# Mutating a nanobody against a bacterial ferredoxin-type protein

A lysine, flanked by a serine and a glutamate, puts a long, positively charged side chain in one loop of our binding site. The target is a bacterial 4Fe-4S ferredoxin-type domain-containing protein, and the binder is a 124-residue nanobody. All structures and mutational effects here come from computation, and none has been measured.

Target sequence: MTVQNKGIKVENCGKGRADWYLYTELCKGCGLCITKCPINKKGENCLQWSKEVGLYATPAVQPDPEKCIACGTCELLCPDSAIRIEKK

Starting nanobody: QVQLQESGGGLVQAGGSLRLSCAASGRISSSYNMGWFRQAPGKEREFVAAIRLKYGAKYDADSVKGRFAISRDNAKNTVYLQMNSLKPEDTAVYYCAADNSTLLPRYPEDYTYWGQGTQVTVSS

Modelled complex:
Amino acid sequence: MTVQNKGIKVENCGKGRADWYLYTELCKGCGLCITKCPINKKGENCLQWSKEVGLYATPAVQPDPEKCIACGTCELLCPDSAIRIEKK
Amino acid sequence: QVQLQESGGGLVQAGGSLRLSCAASGRISSSYNMGWFRQAPGKEREFVAAIRLKYGAKYDADSVKGRFAISRDNAKNTVYLQMNSLKPEDTAVYYCAADNSTLLPRYPEDYTYWGQGTQVTVSS
């Protein structure tokens, strides 16, 4: 699937390492990505609930673009395949 | 304690280009977000684009994606909005805004500092 003009795209996330995407139409607000983000596990607040809303009007997520390391964990583990990381 | 001054607005024909500038002064640092909103007559203020000054993380509205590009020059504490392929529906007052939050906010109520606005008029 090529990048579509839907949801959230944070360009130059991770200090320019990646473009980070959330397809809000697919996100069900489960929070697994926040729980499993390696930066969050270290106690730094990277992937967070945001004012964006997902499929069920629950809060969606956005990363702090400076703390993100573009590791791909959120993309890999999202049960709804709502997150994509395009490394540069 | 942040002051914002927009410039670069004007009248342009459809298909044309303009570049808006927003110069920031006062207590601004690379940790700030700066962005552009626009307001057409009778409409609410609409998000256009935002950029984090440190490292240039940025986010565009779908309505301008591919046509407008936000950029920054940290040496001048200035943010630019390059507007290409302009359409009459882009006609609006364009406002610069700034905020010191950790995410890239896109709602007007998330931004603390605002400029006075610059008129962009696109004739058909």
């Amino acid at each position: 699937m090529t990048v579509q003009n839907k949801g959230i795209k944070v360009e130059n996330c991770g200090k320019g390492r990646a473009d980070w995407y959330l397809y809000t139409e697919l996100c069900k607000g489960c929070g697994l990505c926040i729980t499993k983000c390696p930066i969050n596990k270290k106690g730094e607040n990277c992937l967070q609930w945001s004012k964006e809303v997902g499929l069920y009007a629950t809060p969606a997520v956005q990363p702090d673009p400076e703390k993100c390391i573009a590791c791909g964990t959120c993309e890999l583990l999202c049960p709804d395949s709502a997150i994509r990381i395009e490394k540069k | 304690q942040v002051q914002l001054q927009e410039s670069g607005g004007g009248l342009v024909q459809a298909g044309g280009s303009l570049r808006l500038s927003c110069a920031a002064s006062g207590r601004i640092s690379s940790s700030y977000n700066m962005g552009w909103f626009r307001q057409a007559p009778g409409k609410e203020r609409e998000f256009v684009a935002a950029i984090r000054l440190k490292y240039g993380a940025k986010y565009d509205a779908d309505s301008v994606k591919g046509r407008f590009a936000i950029s920054r020059d940290n040496a001048k504490n200035t943010v630019y909005l390059q507007m290409n392929s302009l359409k009459p529906e882009d006609t609006a007052v364009y406002y610069c805004a700034a905020d010191n939050s950790t995410l890239l906010p896109r709602y007007p109520e998330d931004y603390t500092y605002w400029g006075q606005g610059t008129q962009v008029t696109v004739s058909s």

Numbering runs sequentially along each chain, without an antibody numbering scheme. That lysine is the target's Lys51, which starts out against Tyr107 and Asp110 of the binder's CDR3. The same loop reaches the target's Glu52, Gln48 and Gln62, while CDR2 lies along Ile8, Glu11, Asn12, Lys15, Pro65 and Glu66.

Each variant mutates the binder and is compared with the baseline, the best design so far.

## Y59Q+T102S

Together, Y59Q and T102S are predicted to stabilize the complex. In CDR2, Tyr59 rests on the target's Ile8, whereas Gln59 lies against Val10 and hydrogen-bonds to Gln62. In CDR3, Thr102 only grazes the target, but Ser102 hydrogen-bonds to its Gln48. The binder's Leu103 also gains contact with the target's Pro63.

Both new side chains find an amide partner, which may explain the gain, though we cannot divide the credit. This variant becomes the baseline.

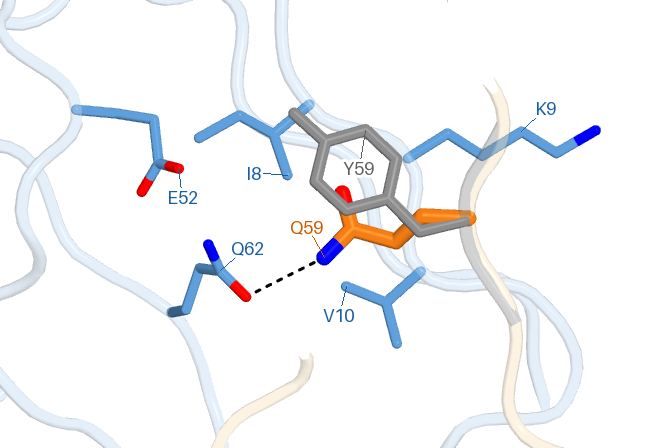
Y59Q near Val10 and Gln62, with the old side chain in gray, the new one in orange and target residues in blue. In every panel, a dashed line is a polar contact in that particular model; the text follows the consensus of the predictions, so the two can differ.

## S102N+L103K

S102N+L103K is predicted to destabilize the complex severely. The baseline's Ser102 bonds to the target's Gln48, and Leu103 packs against Gln48, Gln62 and Pro63. The variant has no reliable pose from which to read new contacts. Burying a lysine's charge where leucine sat could be costly, but the asparagine may also contribute.

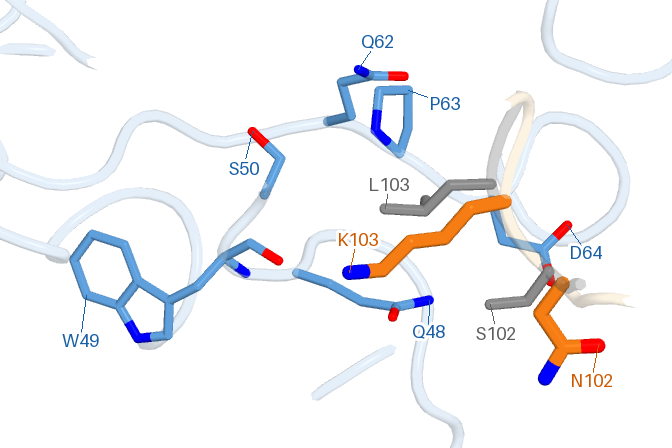
S102N+L103K laid onto the earlier design's pose, near the target's Gln48, Gln62 and Pro63.

## S102D

With S102D, predicted stability is essentially unchanged. Asp102 gives up serine's hydrogen bond to the target's Gln48 and sits near the like charge of Asp64. Meanwhile, the binder's Tyr107 gains a hydrogen bond to the target's Glu52. Either this compensates, or the serine's bond matters little. The baseline keeps Ser102.

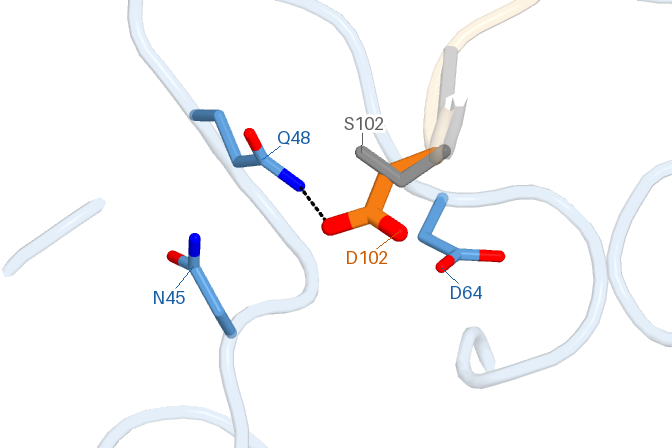
S102D beside the target's Asn45, Gln48 and Asp64.

## E109L

E109L, in CDR3, is predicted to destabilize the complex. Glu109 only brushes the target's Lys51, and Leu109 makes no lasting contact. Elsewhere, the binder's Tyr107 bonds to Glu52, but Gln59 and Ser102 lose their hydrogen bonds and Leu103 leaves Pro63. A residue at the edge may thus help position a loop, perhaps through attraction to the lysine.

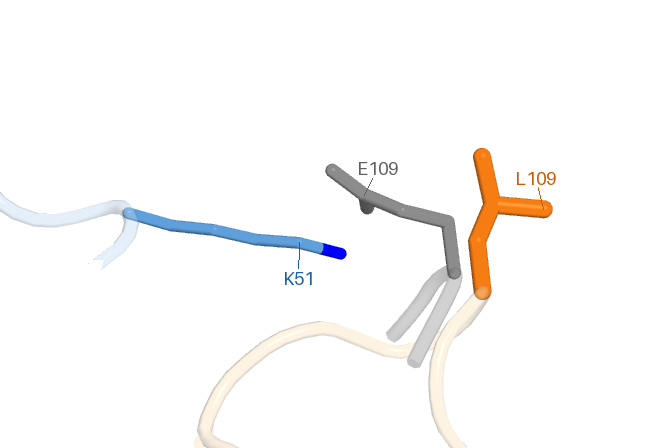
E109L near the target's Lys51.

## D110L

A large destabilization is predicted for D110L. Asp110 in CDR3 packs against the target's Lys51 and forms a salt bridge with it, while the leucine variant cannot be placed with confidence. Leucine is similar in size and branching but uncharged, which suggests that the carboxylate is what counts.

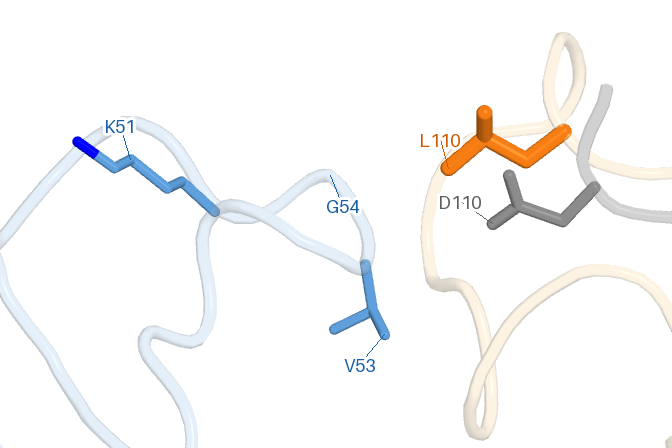
D110L with the target's Lys51, Val53 and Gly54.

## E109R

The charge reversal E109R is predicted to destabilize the complex strongly. Arg109 puts a positive charge near the target's Lys51, where glutamate offered a negative one. The same contacts vanish and appear as with E109L, and the binder's Asp62 and Lys65 now also touch the target's Lys6 and Asn5, respectively.

Acidic, neutral and basic residues rank in that order here, as we would expect if the lysine's charge governs the position.

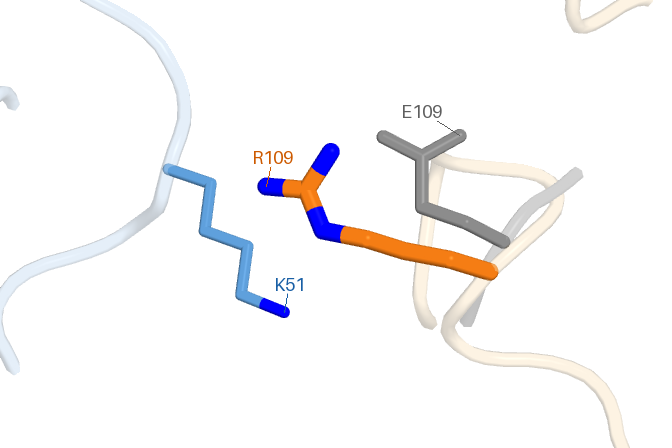
E109R next to the target's Lys51.

## S102K+L104F

S102K+L104F is expected to make the complex less stable. Lys102 loses the bond to the target's Gln48 and finds no steady partner. Phe104 packs on Val10 and Pro65, where Leu104 only skims Val10 and Gln62.

The binder's Leu103 and Tyr107 gain contacts, but Gln59 loses its hydrogen bond and Asp110 no longer packs on Lys51. The added hydrophobic contact apparently does not make up for these losses.

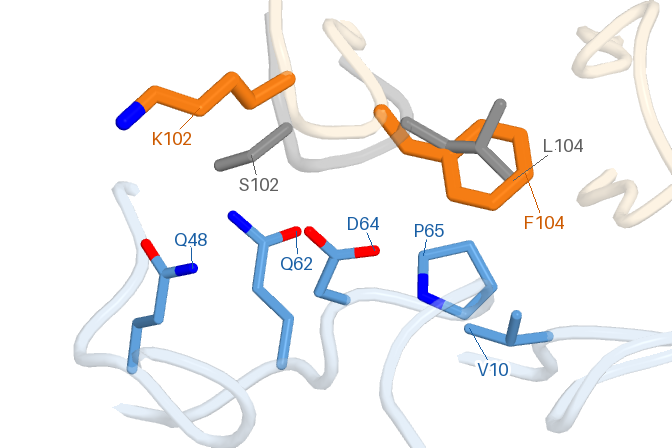
S102K+L104F among the target's Val10, Gln48, Gln62 and Pro65.

## R52K+Y55G

The CDR2 pair R52K+Y55G is predicted to destabilize the complex. Arg52 forms salt bridges with the target's Asp64 and Glu66, whereas Lys52 merely packs on Pro65 and Glu66. Gly55 gives up tyrosine's packing on Lys15 and nearly all contact with Glu66.

Arginine's broad guanidinium group can span neighboring carboxylates more readily than lysine's amine, although the missing ring could equally explain the loss.

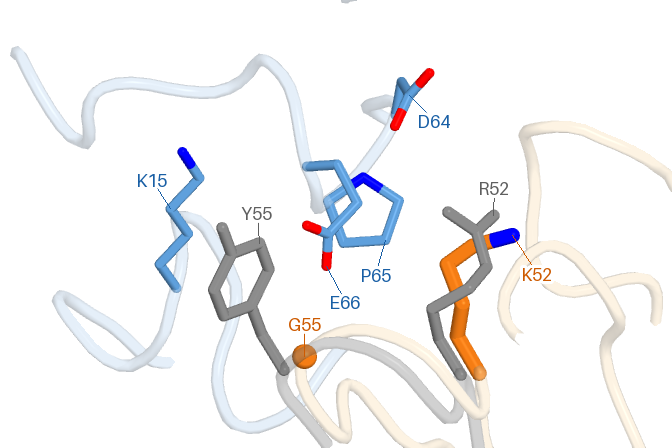
R52K+Y55G facing the target's Lys15, Asp64, Pro65 and Glu66.

## Q59E+R106H

Combining Q59E with R106H sharply destabilizes the modelled complex. In the baseline, Gln59 contacts the target's Val10 and Gln62, and Arg106 in CDR3 forms a salt bridge with Glu52. The variant has no dependable pose. Histidine is shorter than arginine and mostly neutral, so it would probably struggle to keep that bridge.

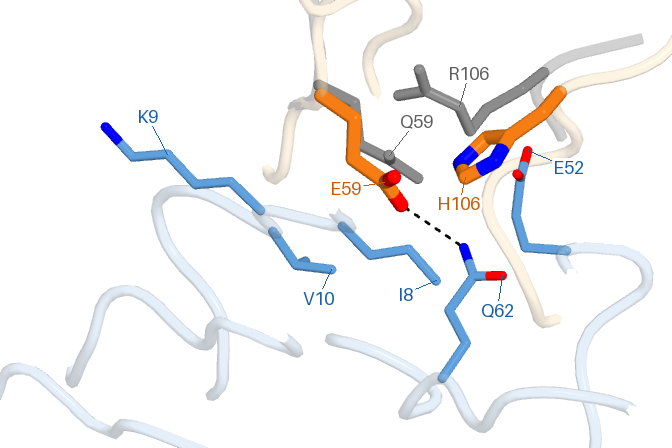
Q59E+R106H near the target's Val10, Glu52 and Gln62.

## Q59E

On its own, Q59E is predicted to destabilize the complex. Glu59 still packs on the target's Val10 and bonds to Gln62, so its own contacts do not explain the result. The binder's Ser102 loses its bond while Tyr107 gains one, but that exchange also occurs with S102D at no evident cost. A charge may simply be unwelcome beside valine.

The milder outcome here suggests that R106H adds to the damage in the preceding pair.

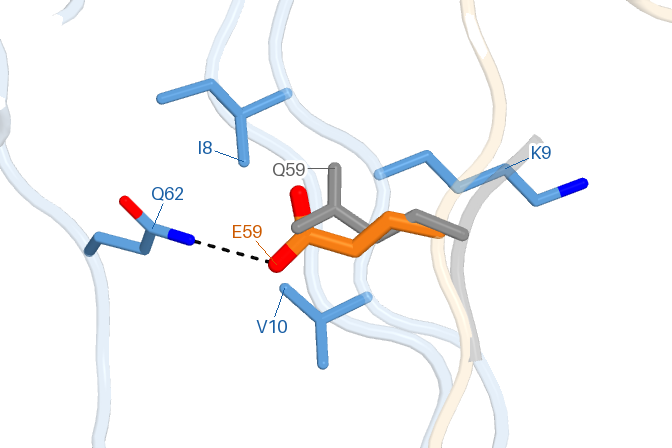
Q59E with the target's Ile8, Lys9, Val10 and Gln62.

## L104F+R106L

For L104F+R106L, the prediction is a much less stable complex. Leu104 touches the target only lightly, while Arg106 packs and pairs with its Glu52, and no trustworthy pose emerges once both are replaced. Phe104 allows a pose in S102K+L104F, so suspicion falls on losing the arginine, without proof.

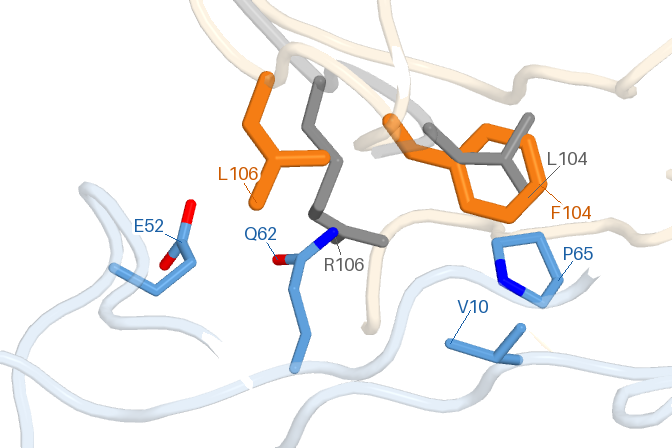
L104F+R106L near the target's Val10, Glu52, Gln62 and Pro65.

## D110A

D110A is predicted to destabilize the complex. Ala110 loses both the packing and the salt bridge with the target's Lys51, and a new contact between the binder's Gln59 and the target's Lys9 does not compensate. Alanine costs less than leucine, perhaps because it removes the charge without crowding the lysine with hydrocarbon.

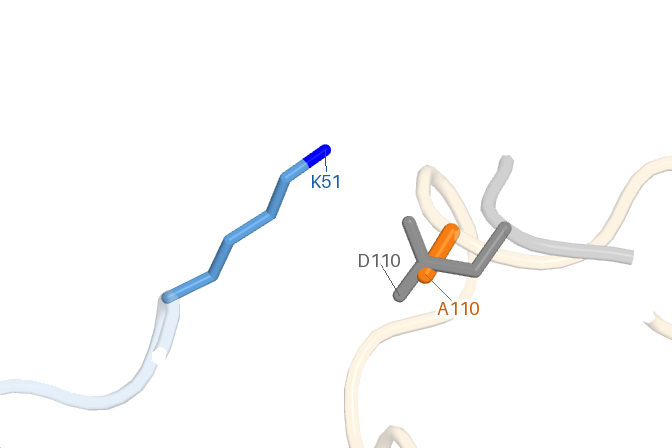
D110A opposite the target's Lys51.

## L103I

The conservative mutation L103I is predicted to stabilize the complex. Ile103 keeps leucine's packing on the target's Gln48 and Gln62 but drops Pro63, so the gain is not obvious from its contacts. Branching nearer the backbone may fit better or restrain the loop.

This becomes the baseline, in which the binder's Glu109 also forms a salt bridge with the target's Lys51.

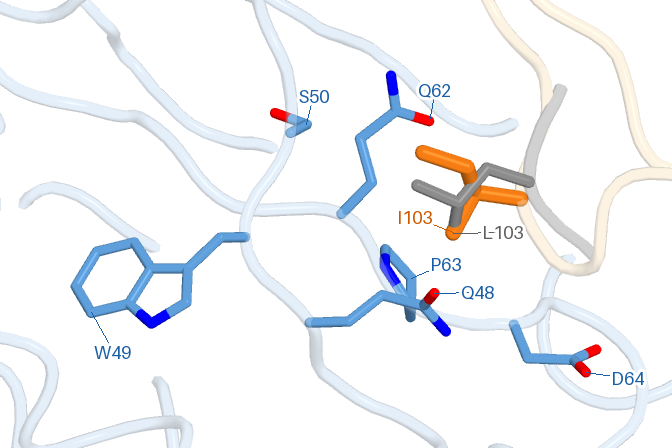
L103I against the target's Gln48, Ser50, Gln62 and Pro63.

## S102N+D110Y

S102N+D110Y brings a steep fall in predicted stability. Asn102 keeps serine's contact with the target's Asp64 but loses the bond to Gln48. Tyr110 still packs on Lys51 but cannot form a salt bridge, and the bridge from the binder's Glu109 disappears too. Although neither mutation is isolated, the result agrees with the other replacements of Asp110: touching this lysine seems insufficient.

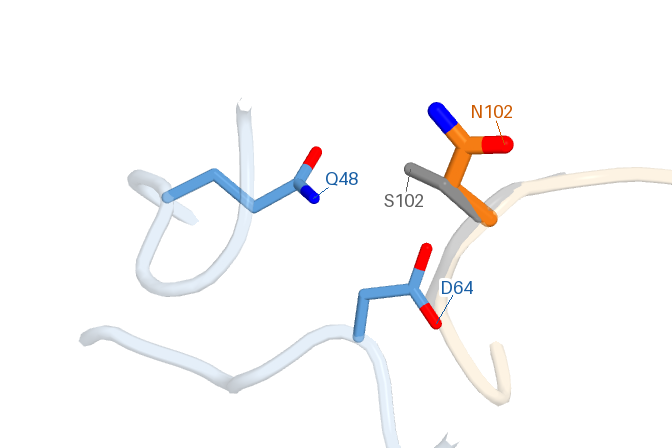
S102N, from the pair, beside the target's Gln48 and Asp64.

## Y55K+G56I

In CDR2, Y55K+G56I is predicted to destabilize the complex greatly. The baseline's Tyr55 packs on the target's Lys15 and Glu66, and the backbone of Gly56 bonds to Asn12. The variant's placement is too uncertain to interpret. Lys55 might repel Lys15, or isoleucine might prevent a backbone conformation that glycine allows.

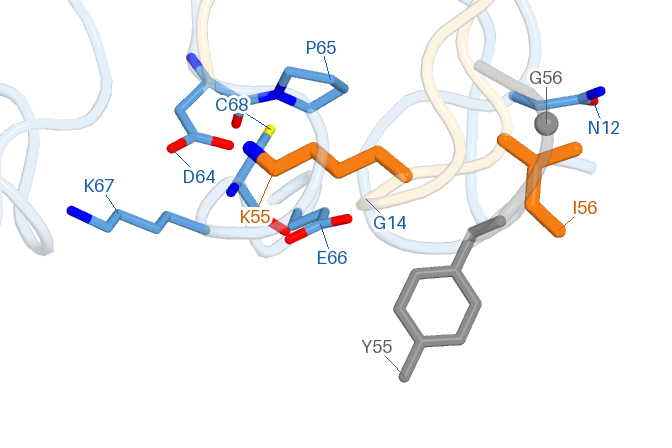
Y55K+G56I laid onto the earlier design's pose, near the target's Asn12, Gly14 and Glu66.

## K54Y+I103L

Stability is predicted to drop sharply with K54Y+I103L. Lys54 in CDR2 rests on the target's Glu66, and Ile103 on Gln48 and Gln62, but the variant lacks a credible pose. Restoring Leu103 merely returns us to the previous baseline, which does have a pose. That points to K54Y, possibly because it swaps a flexible positive side chain for a bulky ring beside an acid.

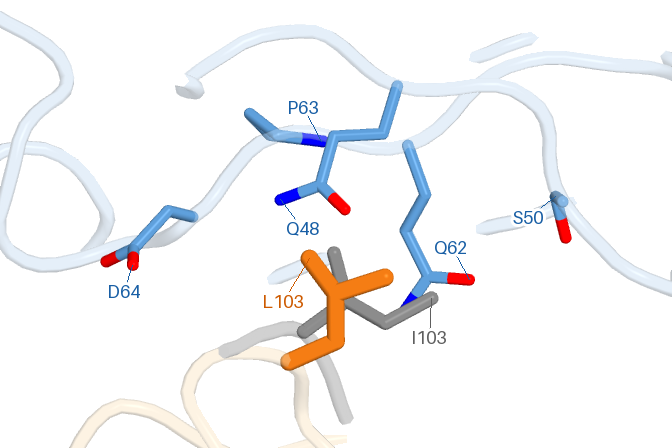
I103L, from the pair, near the target's Gln48, Ser50 and Gln62.

## L104I+Y107T

L104I+Y107T is predicted to stabilize the complex. Ile104 retains the backbone hydrogen bond that Leu104 makes to the target's Gln62 in this baseline, and it adds packing on Pro65. Thr107 largely withdraws from Lys51 and Glu52, which tyrosine covered.

The binder's Arg106 now reaches the target's Ile8. It loses its salt bridge to Glu52, although a backbone hydrogen bond links the two, and Glu109 loses its bridge to Lys51. Better packing may outweigh these losses, but neither mutation can take the credit alone. Both carry forward.

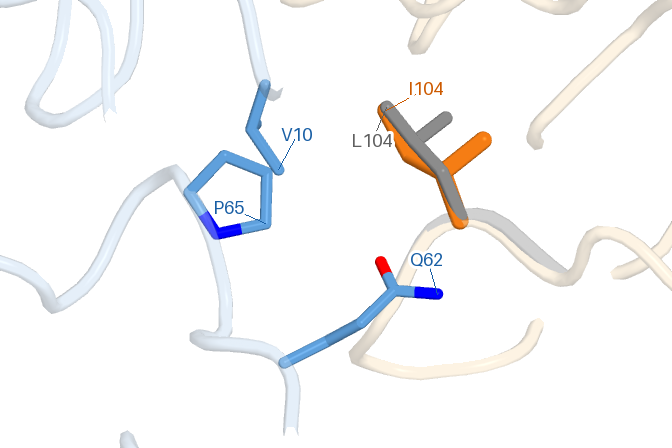
L104I, from the pair, beside the target's Val10, Gln62 and Pro65.

## Y55R+R106M

Y55R+R106M is predicted to destabilize the complex drastically. It replaces Tyr55, which lies on the target's Lys15 and Glu66, and Arg106, which lies on Ile8 and Glu52. No convincing pose results. Arg55 could repel Lys15, and methionine offers no charge to the region around Glu52, but the causes cannot be separated.

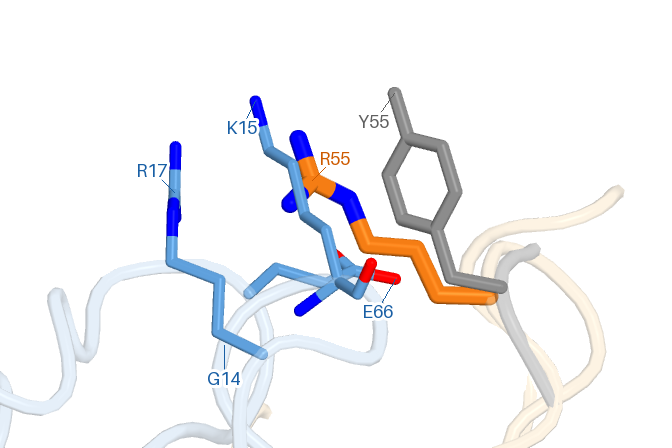
Y55R, from the pair, laid onto the earlier design's pose near the target's Lys15, Arg17 and Glu66.

## The resulting design

The best design carries Y59Q+T102S+L103I+L104I+Y107T. It is predicted to form a far more stable complex than the starting nanobody, and its interface is modelled with confidence.

Final nanobody: QVQLQESGGGLVQAGGSLRLSCAASGRISSSYNMGWFRQAPGKEREFVAAIRLKYGAKQDADSVKGRFAISRDNAKNTVYLQMNSLKPEDTAVYYCAADNSSIIPRTPEDYTYWGQGTQVTVSS

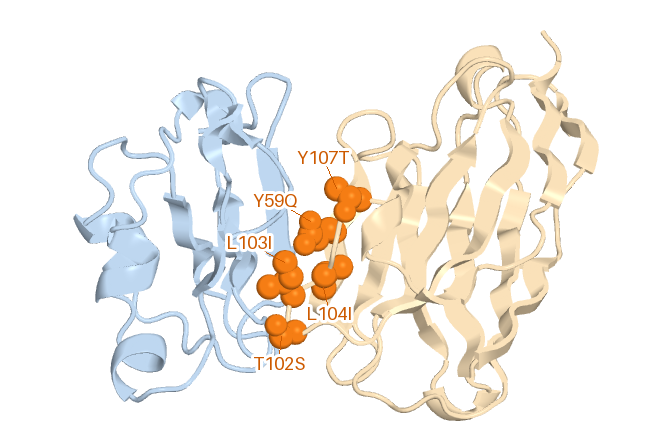
The whole final complex, with the target in pale blue, the binder in pale orange and the side chains that differ from the start as orange spheres.

## What this target wants from a binder

The predictions favor acidic residues facing the target's Lys51. Asp110 supplies the salt bridge, and Glu109 is preferred to leucine or arginine even when it hardly touches. Around the target's Asp64 and Glu66, they favor keeping the binder's basic Arg52 and Lys54.

Between these charged regions, the predictions favor Ile103 against the target's Gln48, Ser50 and Gln62, and a neutral Gln59 that bonds to Gln62 beside Val10. The binder's Ser102 suits Gln48, though aspartate does about as well. Ile104, packed on Pro65, is favored in combination with a small Thr107.

Tyr55, Gly56 and Arg106 are best retained, with the caveat that they are only ever changed in pairs. The backbones of the binder's Gly56 and Lys58 also bond to the target's Asn12 and Glu11. Above all, the predictions argue against an uncharged residue at binder position 110, a positive charge at 109 and a negative charge at 59.